The target is a thioredoxin family protein from Actinomycetes.

Target sequence: MEIVVLTVPDCPHAPLLEEHLSRAMADVGLDGPIVRRTVNSAEDARLRGMRGSPTLLVDGVDPFAVAGMPVSVSCRVQKVPSVAALRQVLRRKSASGDPIPGQQVTVHASSTT

Starting binder, a nanobody numbered sequentially along its chain: QVQLVESGGGSVQAGGSLRLSCAASGNIELIFAMGWFRQAPGKEREGVAALLWWSGDPYYADSVKGRFTVSLDNAKNTVYLQMNSLKPEDTALYYCAAREDFRDKDILRPSSYQYWGQGTQVTVSA

Folding the sequences together gives this model.
Amino acid sequence: MEIVVLTVPDCPHAPLLEEHLSRAMADVGLDGPIVRRTVNSAEDARLRGMRGSPTLLVDGVDPFAVAGMPVSVSCRVQKVPSVAALRQVLRRKSASGDPIPGQQVTVHASSTT
Amino acid sequence: QVQLVESGGGSVQAGGSLRLSCAASGNIELIFAMGWFRQAPGKEREGVAALLWWSGDPYYADSVKGRFTVSLDNAKNTVYLQMNSLKPEDTALYYCAAREDFRDKDILRPSSYQYWGQGTQVTVSA
């Protein structure tokens, strides 16, 4: 699983998103780096799929993208996705791949965390 | 659970303006988007405008672009709908709604919204 945070210089929300991602990753038993990528121009934003700062990509896909979302280099968010929302994103990606070992031994047909 | 409290409806003449407000409370960290929907008598409920909760990025139905503005006051957790150049066909019961679901790419689809206000009437006379 590849986790990338696209940001613009001096956007105060990128560190907060990374903090929420670290907590959500720990909660679901995922390990690995969060790659921060700084985007400095509208052209670079278009090439990388940035739709405002910060943008989360999980395996190259923005899980929060909606139809008609424009390319943007604006740092206009005042809050970031909650740890709970990020856990849901990470669990859905884990469920589409191989089960986490503890998940097979869990309380029912599919495991957790 | 998210609670939504609407205000600001009323009657105006065509060409007039109104501003609707929707205050969100409860587990607001669960919100992905908030939107405004409307339903005229005998019509289906339709999306009017919405925004992403944490970015404030706005989205509009074609019928209201350039006339309506949706915005977010983060300090008050309140979403506004500024309605300008009102037309008689804007007459409807207006609902504030919030959604947790981020899988449906259509931000204006009513069925993707889980929390609804009671509605506020907007009447535009010719």
């Amino acid at each position: 699983m590849e986790i990338v945070v696209l940001t613009v210089p001096d956007c105060p929300h990128a560190p907060l998103l990374e903090e929420h991602l670290s907590r959500a990753m720990a909660d679901v038993g995922l390990d690995g780096p969060i790659v921060r990528r700084t985007v400095n121009s509208a052209e670079d934003a278009r090439l990388r799929g940035m739709r405002g700062s910060p943008t989360l990509l999980v395996d190259g896909v923005d899980p929060f993208a909606v139809a008609g979302m424009p390319v943007s280099v604006s740092c206009r968010v005042q809050k970031v996705p909650s740890v709970a929302a990020l856990r849901q994103v990470l669990r859905r990606k884990s469920a589409s791949g191989d089960p986490i070992p503890g998940q097979q031994v869990t309380v029912h047909a599919s495991s957790t965390t | 659970q998210v609670q939504l409290v609407e205000s600001g409806g009323g009657s105006v003449q065509a060409g007039g303006s109104l501003r609707l407000s929707c205050a969100a409370s409860g587990n607001i960290e669960l919100i992905f988007a908030m939107g405004w929907f409307r339903q005229a008598p005998g019509k289906e409920r339709e999306g009017v405008a919405a925004l992403l909760w944490w970015s404030g990025d706005p989205y509009y139905a074609d019928s209201v672009k350039g006339r309506f503005t949706v915005s977010l006051d983060n300090a008050k957790n309140t979403v506004y709908l500024q309605m300008n150049s009102l037309k008689p066909e804007d007459t409807a019961l207006y609902y504030c709604a919030a959604r947790e679901d981020f899988r449906d790419k259509d931000i204006l689809r009513p069925s993707s919204y889980q929390y609804w206000g009671q509605g506020t009437q907007v009447t535009v006379s010719a």

Every structure and outcome here comes from computer prediction, and nothing has been measured in a laboratory.

## Step 1: positions 29 and 107

Changing the binder's E to L at position 29 and I to Y at position 107 is predicted to impair binding. In the baseline, the best design so far, E29 in CDR1 hydrogen-bonds through its backbone to target S82, and I107 in CDR3 grazes target V66. The variant cannot be placed reliably, so either the lost charge or the added bulk could be responsible.

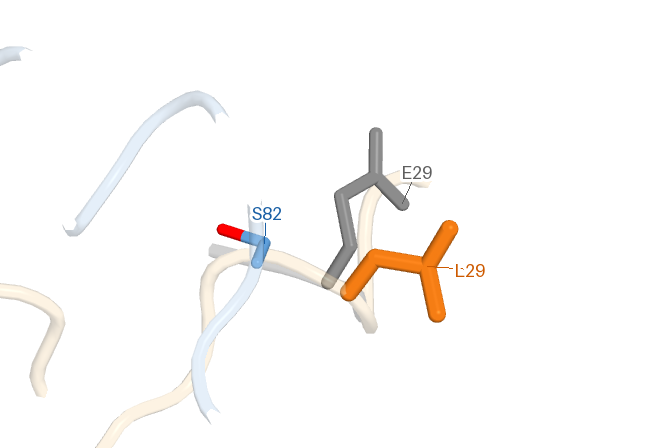
E to L at position 29 near target S82, overlaid on the earlier pose, with the old side chain gray, the new one orange and target residues blue. Dashes in these pictures mark polar contacts in a single prediction; some don't hold up in repeat predictions, and the text doesn't count them.

## Step 2: positions 59 and 107

With Y to P at position 59 and I to L at position 107, computed binding goes down. Y59 in CDR2 rests against target V66 and M69. Proline removes that aromatic surface and constrains the backbone, but the new pose is too uncertain to show whether either effect matters.

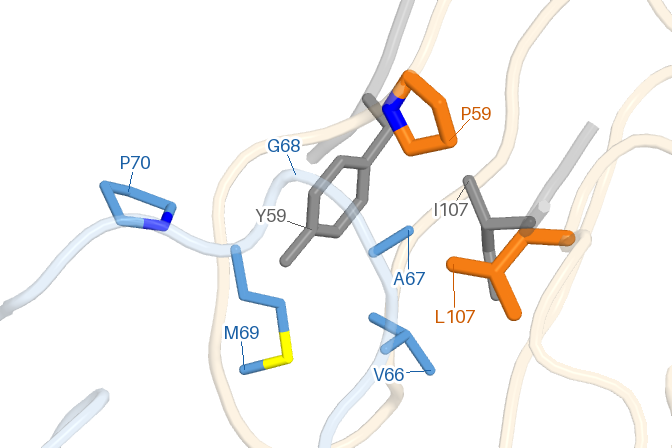
Y to P at position 59 and I to L at position 107, with target V66 through P70.

## Step 3: positions 30 and 54

L to I at position 30, together with W to F at position 54, is predicted to be damaging. L30 has no consistent target partner, whereas W54 in CDR2 lies against target F64, K79, V80 and P81. A smaller ring might fill that site less well in this pose, though no dependable structure emerges to confirm it.

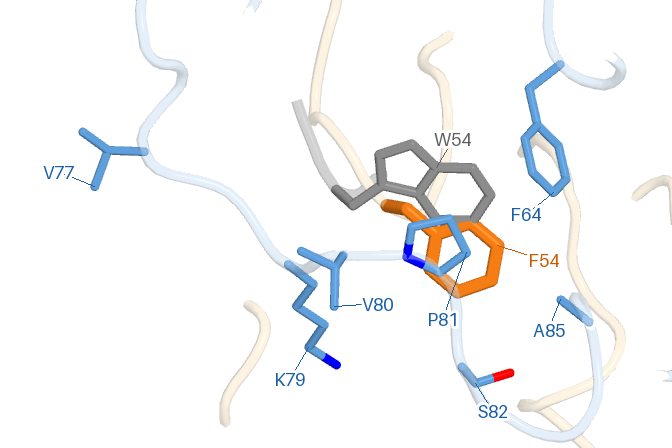
W to F at position 54, near target F64, K79, V80 and P81.

## Step 4: positions 29, 50, 52 and 59

The mutations are E to D at position 29, A to W at position 50, L to P at position 52 and Y to I at position 59. Together they are predicted to improve binding, and this design becomes the baseline.

The pose shifts. D29 keeps the backbone bond to target S82 and nestles against it. P52 presses on target V66, which L52 only brushed, while I59 makes less contact than Y59 and W50 makes no consistent contact. Binder D57 trades its salt bridge with target R76 for a hydrogen bond to target S72, binder G56 pairs backbones with target R51, and binder L30 reaches target A84. The gain may come from reseating CDR2, but no single mutation can be credited.

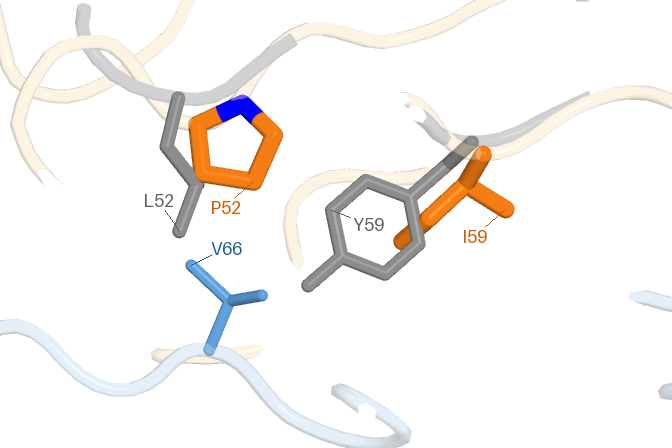
Y to I at position 59 and L to P at position 52 near target V66, with the old binder overlaid on the new pose.

## Step 5: position 103

R to L at position 103 is predicted to be tolerated, with essentially no change, so the baseline stays. R103 in CDR3 sits against target R92, bringing two positive charges together. Leucine keeps the contact and removes the like charge, which suggests that this repulsion costs little.

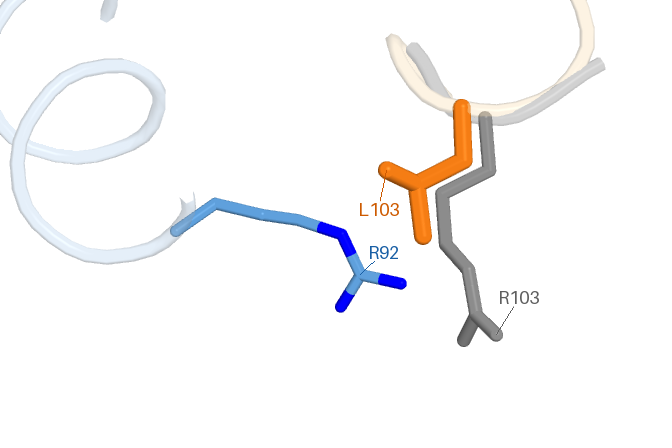
R to L at position 103, beside target R92.

## Step 6: positions 32, 54 and 107

Combining F to L at position 32, W to F at position 54 and I to V at position 107 leaves computed binding about the same, and none is kept. L32 in CDR1 holds target F64 but loses V66, which binder V107 still touches. F54 reaches target L17, P54 and V77 while giving up K79, V80, A85 and a bond to R76. Binder G56 also loses its pairing with target R51. Gains and losses plausibly cancel.

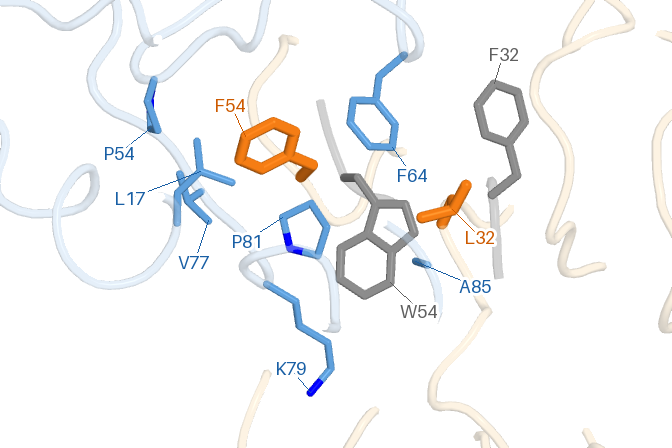
W to F at position 54 and F to L at position 32, with target L17, P54, F64, V77 and P81.

## Step 7: position 32

On its own, F to L at position 32 is predicted to impair binding. F32 covers target F64 and V66, and the variant has no trustworthy placement. With W54 still present, the larger ring seems needed on this hydrophobic patch. The companion mutations in step 6 apparently compensate for its loss.

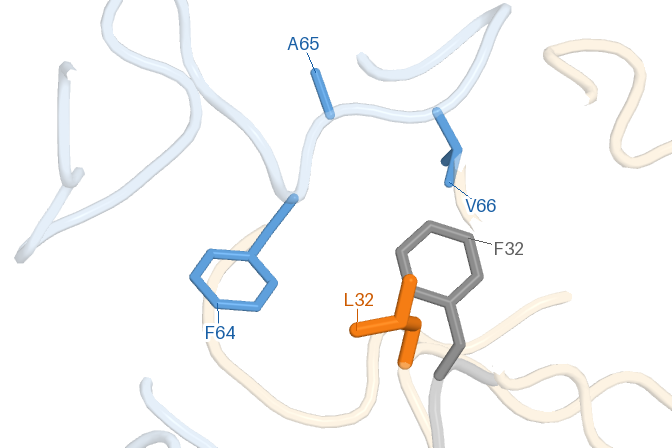
F to L at position 32, with target F64, A65 and V66.

## Step 8: positions 29, 30, 55 and 107

This step makes D to F at position 29, L to M at position 30, S to L at position 55 and I to N at position 107. Computed binding goes down sharply. The original residues touch target S82, A84 and A85, F64, and V66, respectively. Two small polar side chains become bulky and a hydrophobic one becomes polar, but without a credible pose the cause stays open.

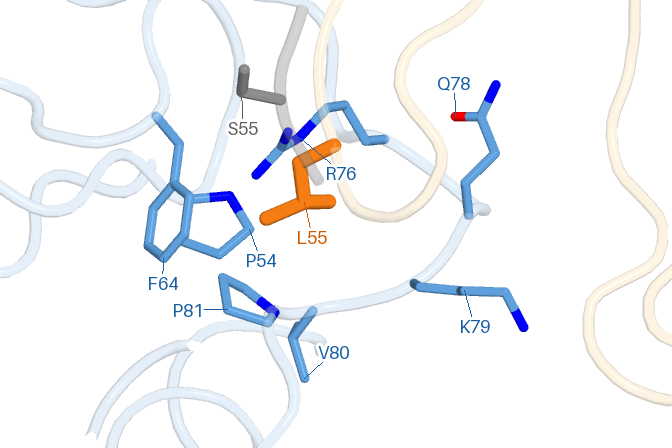
S to L at position 55, overlaid on the earlier pose, with target P54, F64, R76 and Q78.

## Step 9: positions 30, 32 and 54

L to F at position 30, F to L at position 32 and W to F at position 54 are together predicted to be highly advantageous. All three enter the baseline.

The pose shifts again. F30 lies along the target helix at A85 and Q88, and L32 retains target F64. F54 settles among target L17, P54, F64, V77, V80 and P81, with its backbone bonded to Q78. Binder S55 and G56 bond to the backbones of target P54 and R76, although binder D29 lets go of target S82.

Step 6 shares the mutations at 32 and 54 without the gain. That points toward F30 in this combination, but the designs also differ at 107.

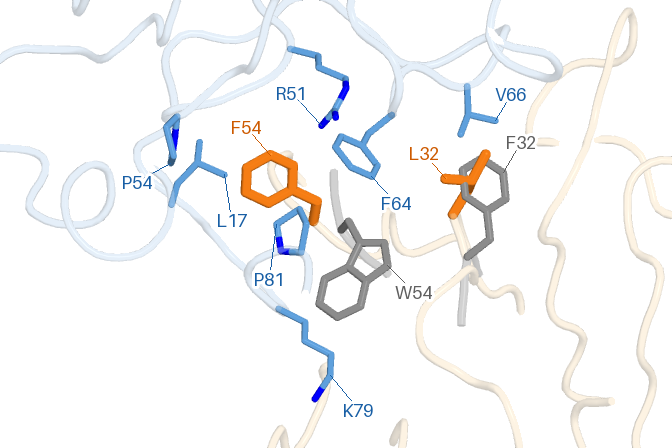
W to F at position 54 and F to L at position 32, with target L17, P54, F64, V66 and P81.

## Step 10: positions 51, 54 and 107

L to P at position 51, F to Y at position 54 and I to V at position 107 are predicted to impair binding severely. L51 leans on target Q78, and I107 now spans target V66, G68 and M69 while pairing backbones with A67. The variant's placement is unresolved. Proline could distort CDR2, and tyrosine brings a hydroxyl to a largely nonpolar site.

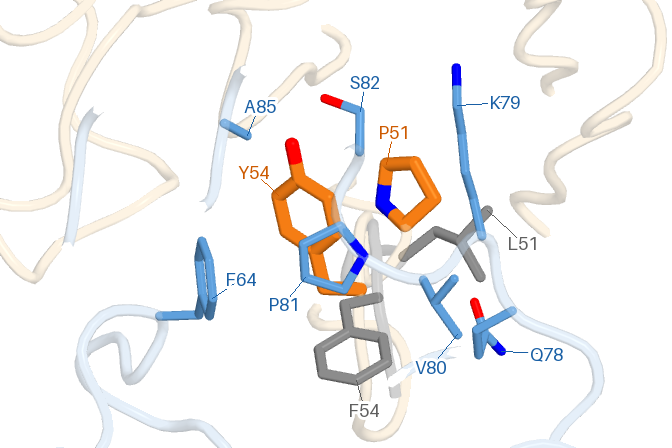
F to Y at position 54 and L to P at position 51, with target F64 and Q78 through S82.

## Step 11: position 102

Computed binding goes up with F to T at position 102, which joins the baseline. This CDR3 phenylalanine touched target F64 and V89 in the starting design but no longer has a steady partner. Threonine only skims target P63, so contacts explain little. A small polar residue may simply suit the loop better than an unused ring.

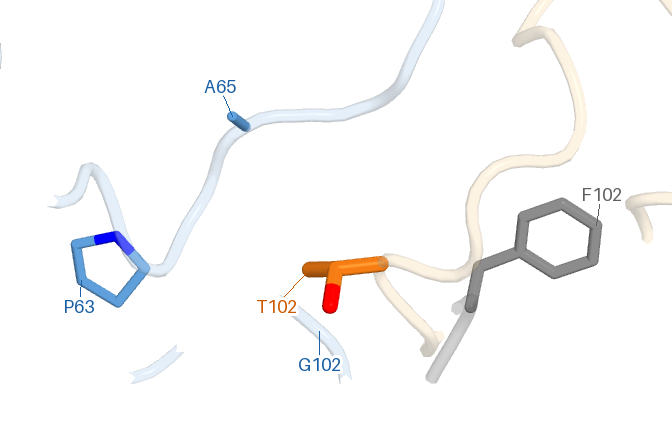
F to T at position 102, with target P63, A65 and G102.

## Step 12: positions 54, 57, 102 and 107

F to Y at position 54, D to G at position 57, T to F at position 102 and I to L at position 107 are predicted to be very damaging as a set. No reliable complex is obtained. Glycine lacks the side chain D57 offers for its hydrogen bonds to target S72 and S74, and F102 reverses the previous gain, so there are several suspects.

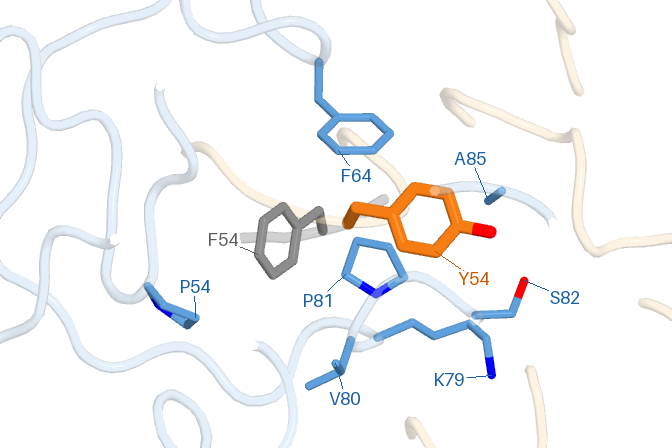
F to Y at position 54, with target P54, F64, K79, V80 and P81.

## Step 13: positions 54 and 104

For F to Y at position 54 with D to T at position 104, computed binding goes down steeply. Y54 keeps the backbone bonds to target Q78 but withdraws from target L17, P54 and V77 and meets K79. Binder position 104 just brushes target A67 either way. The likelier explanation is that the hydroxyl keeps the ring from seating, though the lost charge at 104 could contribute.

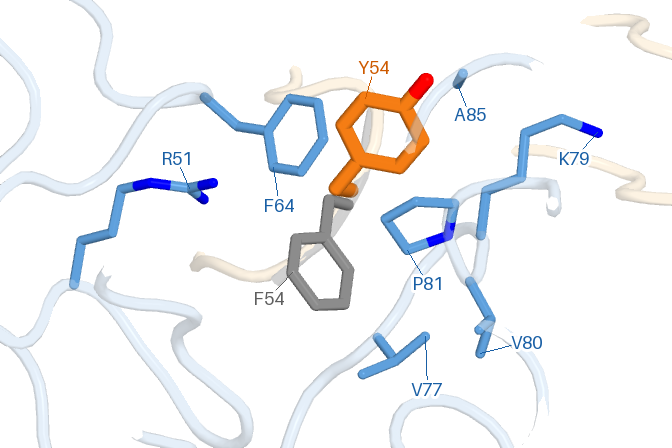
F to Y at position 54, with target F64, V77, K79, V80 and P81.

## Step 14: positions 100, 102 and 107

Together, E to D at position 100, T to F at position 102 and I to V at position 107 are predicted to impair binding greatly. Position 100 stays clear of the target. F102 gains target F64, A65 and V66, but V107 keeps only V66, losing G68, M69 and the backbone pairing with A67. Binder D29 loses a regained bond to target S82. The ring may dislodge CDR3, or valine may be too short to hold it.

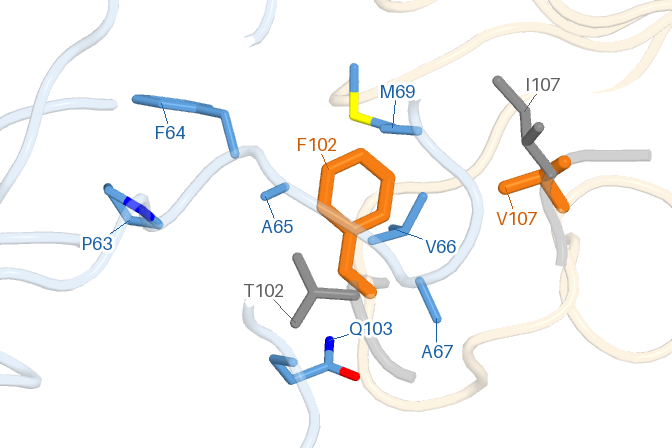
T to F at position 102 and I to V at position 107, with target P63 through A67 and M69.

## Step 15: positions 29, 54 and 102

D to N at position 29, F to L at position 54 and T to K at position 102 are predicted to be strongly damaging. N29 still bonds to target S82. L54 keeps its bonds to target Q78 but loses L17, P54, V77 and V80. K102 bonds to the backbones of target P63 and A67, while binder I107 loses A67 and M69. As in step 14, a larger residue at 102 accompanies a loosened hold at 107.

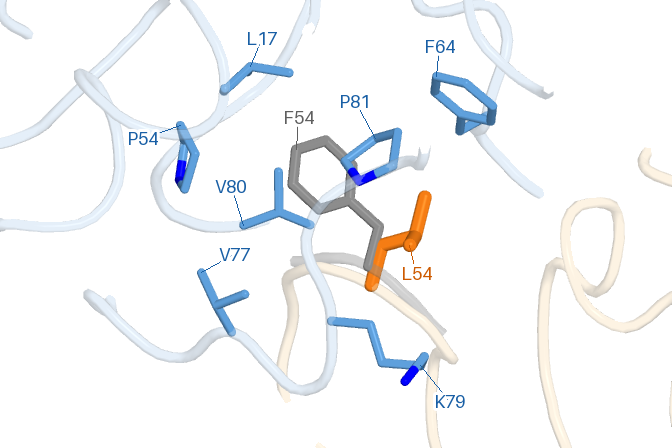
F to L at position 54, with target L17, P54, F64, V77 and P81.

## Step 16: positions 54 and 99

F to T at position 54 and R to I at position 99 are predicted to improve binding, giving a new baseline. T54 gives up target L17, P54, V77 and V80, but keeps F64, P81 and the Q78 bonds and adds a hydrogen bond to R51. Binder G56 pairs with target R51 again. In CDR3, I99 touches target V66 as arginine did, offering a nonpolar partner without the charge.

Either mutation may drive the gain. Filling the site around 54 is evidently not essential, perhaps because polar contacts can substitute.

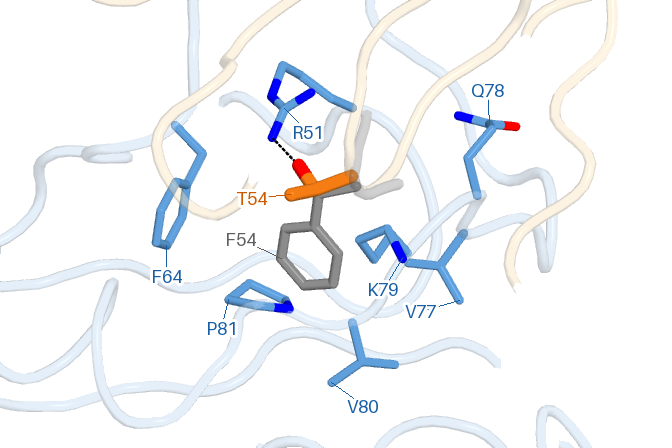
F to T at position 54, with target R51, F64, Q78 and P81.

## Step 17: positions 55, 57 and 107

Computed binding goes far down with S to K at position 55, D to L at position 57 and I to L at position 107. S55 bonds to target R51 and P54, and D57 to target S72 and S74. The modelled pose becomes unreliable. Lysine brings positive charge near target arginines, and leucine's side chain cannot hydrogen-bond, so both are plausible culprits, as is the reshaped 107.

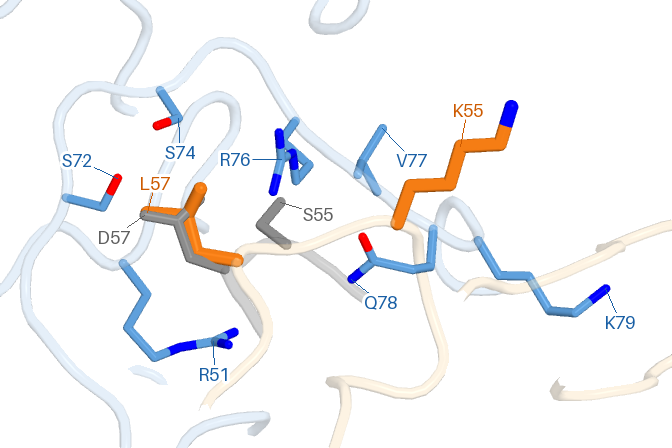
S to K at position 55 and D to L at position 57, overlaid on the earlier pose, with target R51, S72, S74 and R76.

## Step 18: positions 28, 52, 54 and 55

I to T at position 28, P to V at position 52, T to Y at position 54 and S to N at position 55 are predicted to impair binding heavily. Position 28 stays off the interface. Y54 gains target K79 and V80, but V52 and Y54 lose the bonds to target Q78, and Y54 and N55 lose those to R51. Binder G56 also releases target R76. Added packing apparently cannot replace this hydrogen-bond network.

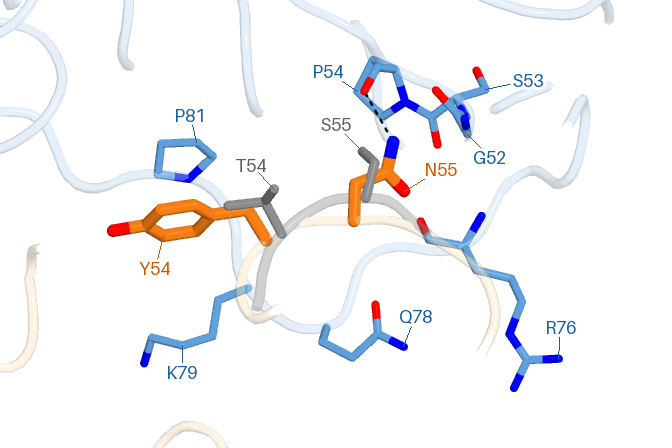
T to Y at position 54 and S to N at position 55, with target P54, R76, Q78, K79 and P81.

## Step 19: positions 32, 54, 56 and 57

The mutations L to I at position 32, T to P at position 54, G to S at position 56 and D to E at position 57 are predicted to be severely damaging. The structure is too uncertain to interpret. Proline has no backbone NH to offer target Q78, and serine may disfavor the shape that lets G56 bond to target R51, R76 and Q78.

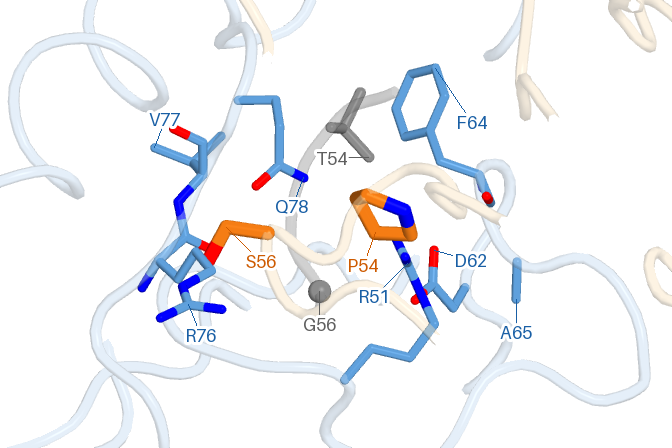
T to P at position 54 and G to S at position 56, overlaid on the earlier pose, with target R51, F64, R76 and Q78.

## The resulting design

The best design comes from step 16 and carries the mutations of steps 4, 9, 11 and 16. Its modelled interface is confident, and its predicted binding is far better than at the start.

Final sequence: QVQLVESGGGSVQAGGSLRLSCAASGNIDFILAMGWFRQAPGKEREGVAWLPWTSGDPIYADSVKGRFTVSLDNAKNTVYLQMNSLKPEDTALYYCAAIEDTRDKDILRPSSYQYWGQGTQVTVSA

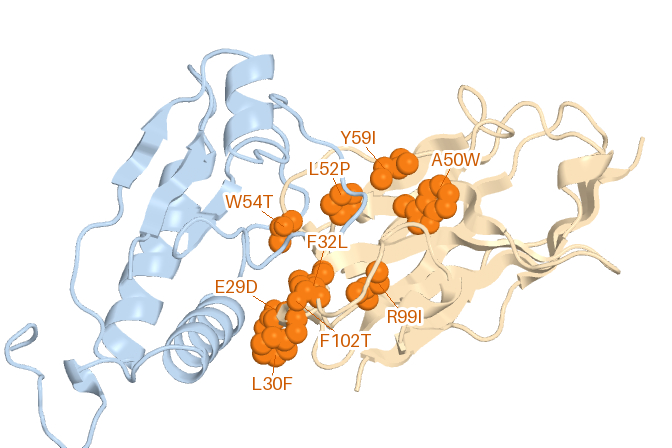
The final complex, with the target pale blue, the binder pale orange and side chains that differ from the start as orange spheres.

## What this target wants

The predictions favor a CDR2 that hydrogen-bonds to the target's loops, largely through its backbone. Binder P52 through G56 engage target R51, P54, R76, Q78 and K79, while binder D57 reaches target S72 and S74. Framework N74 and N77 add bonds to target K79. Small residues appear to suit this stretch: threonine at 54, serine at 55, glycine at 56 and aspartate at 57. Phenylalanine also serves at 54 in the right setting.

Around this network, they favor nonpolar side chains: binder F30 against target A85 and Q88, L32 against target F64 and V66, I99 against target V66, and I107 against target G68 and M69. L32 is favored only with its companion mutations. Position 102 prefers small, polar threonine to phenylalanine.

The predictions discourage tyrosine at 54, larger residues at 55, replacing D57, bulk at 102 and replacing I107 in the later pose. Most of these come from combined mutations, so each is a tendency rather than an isolated effect.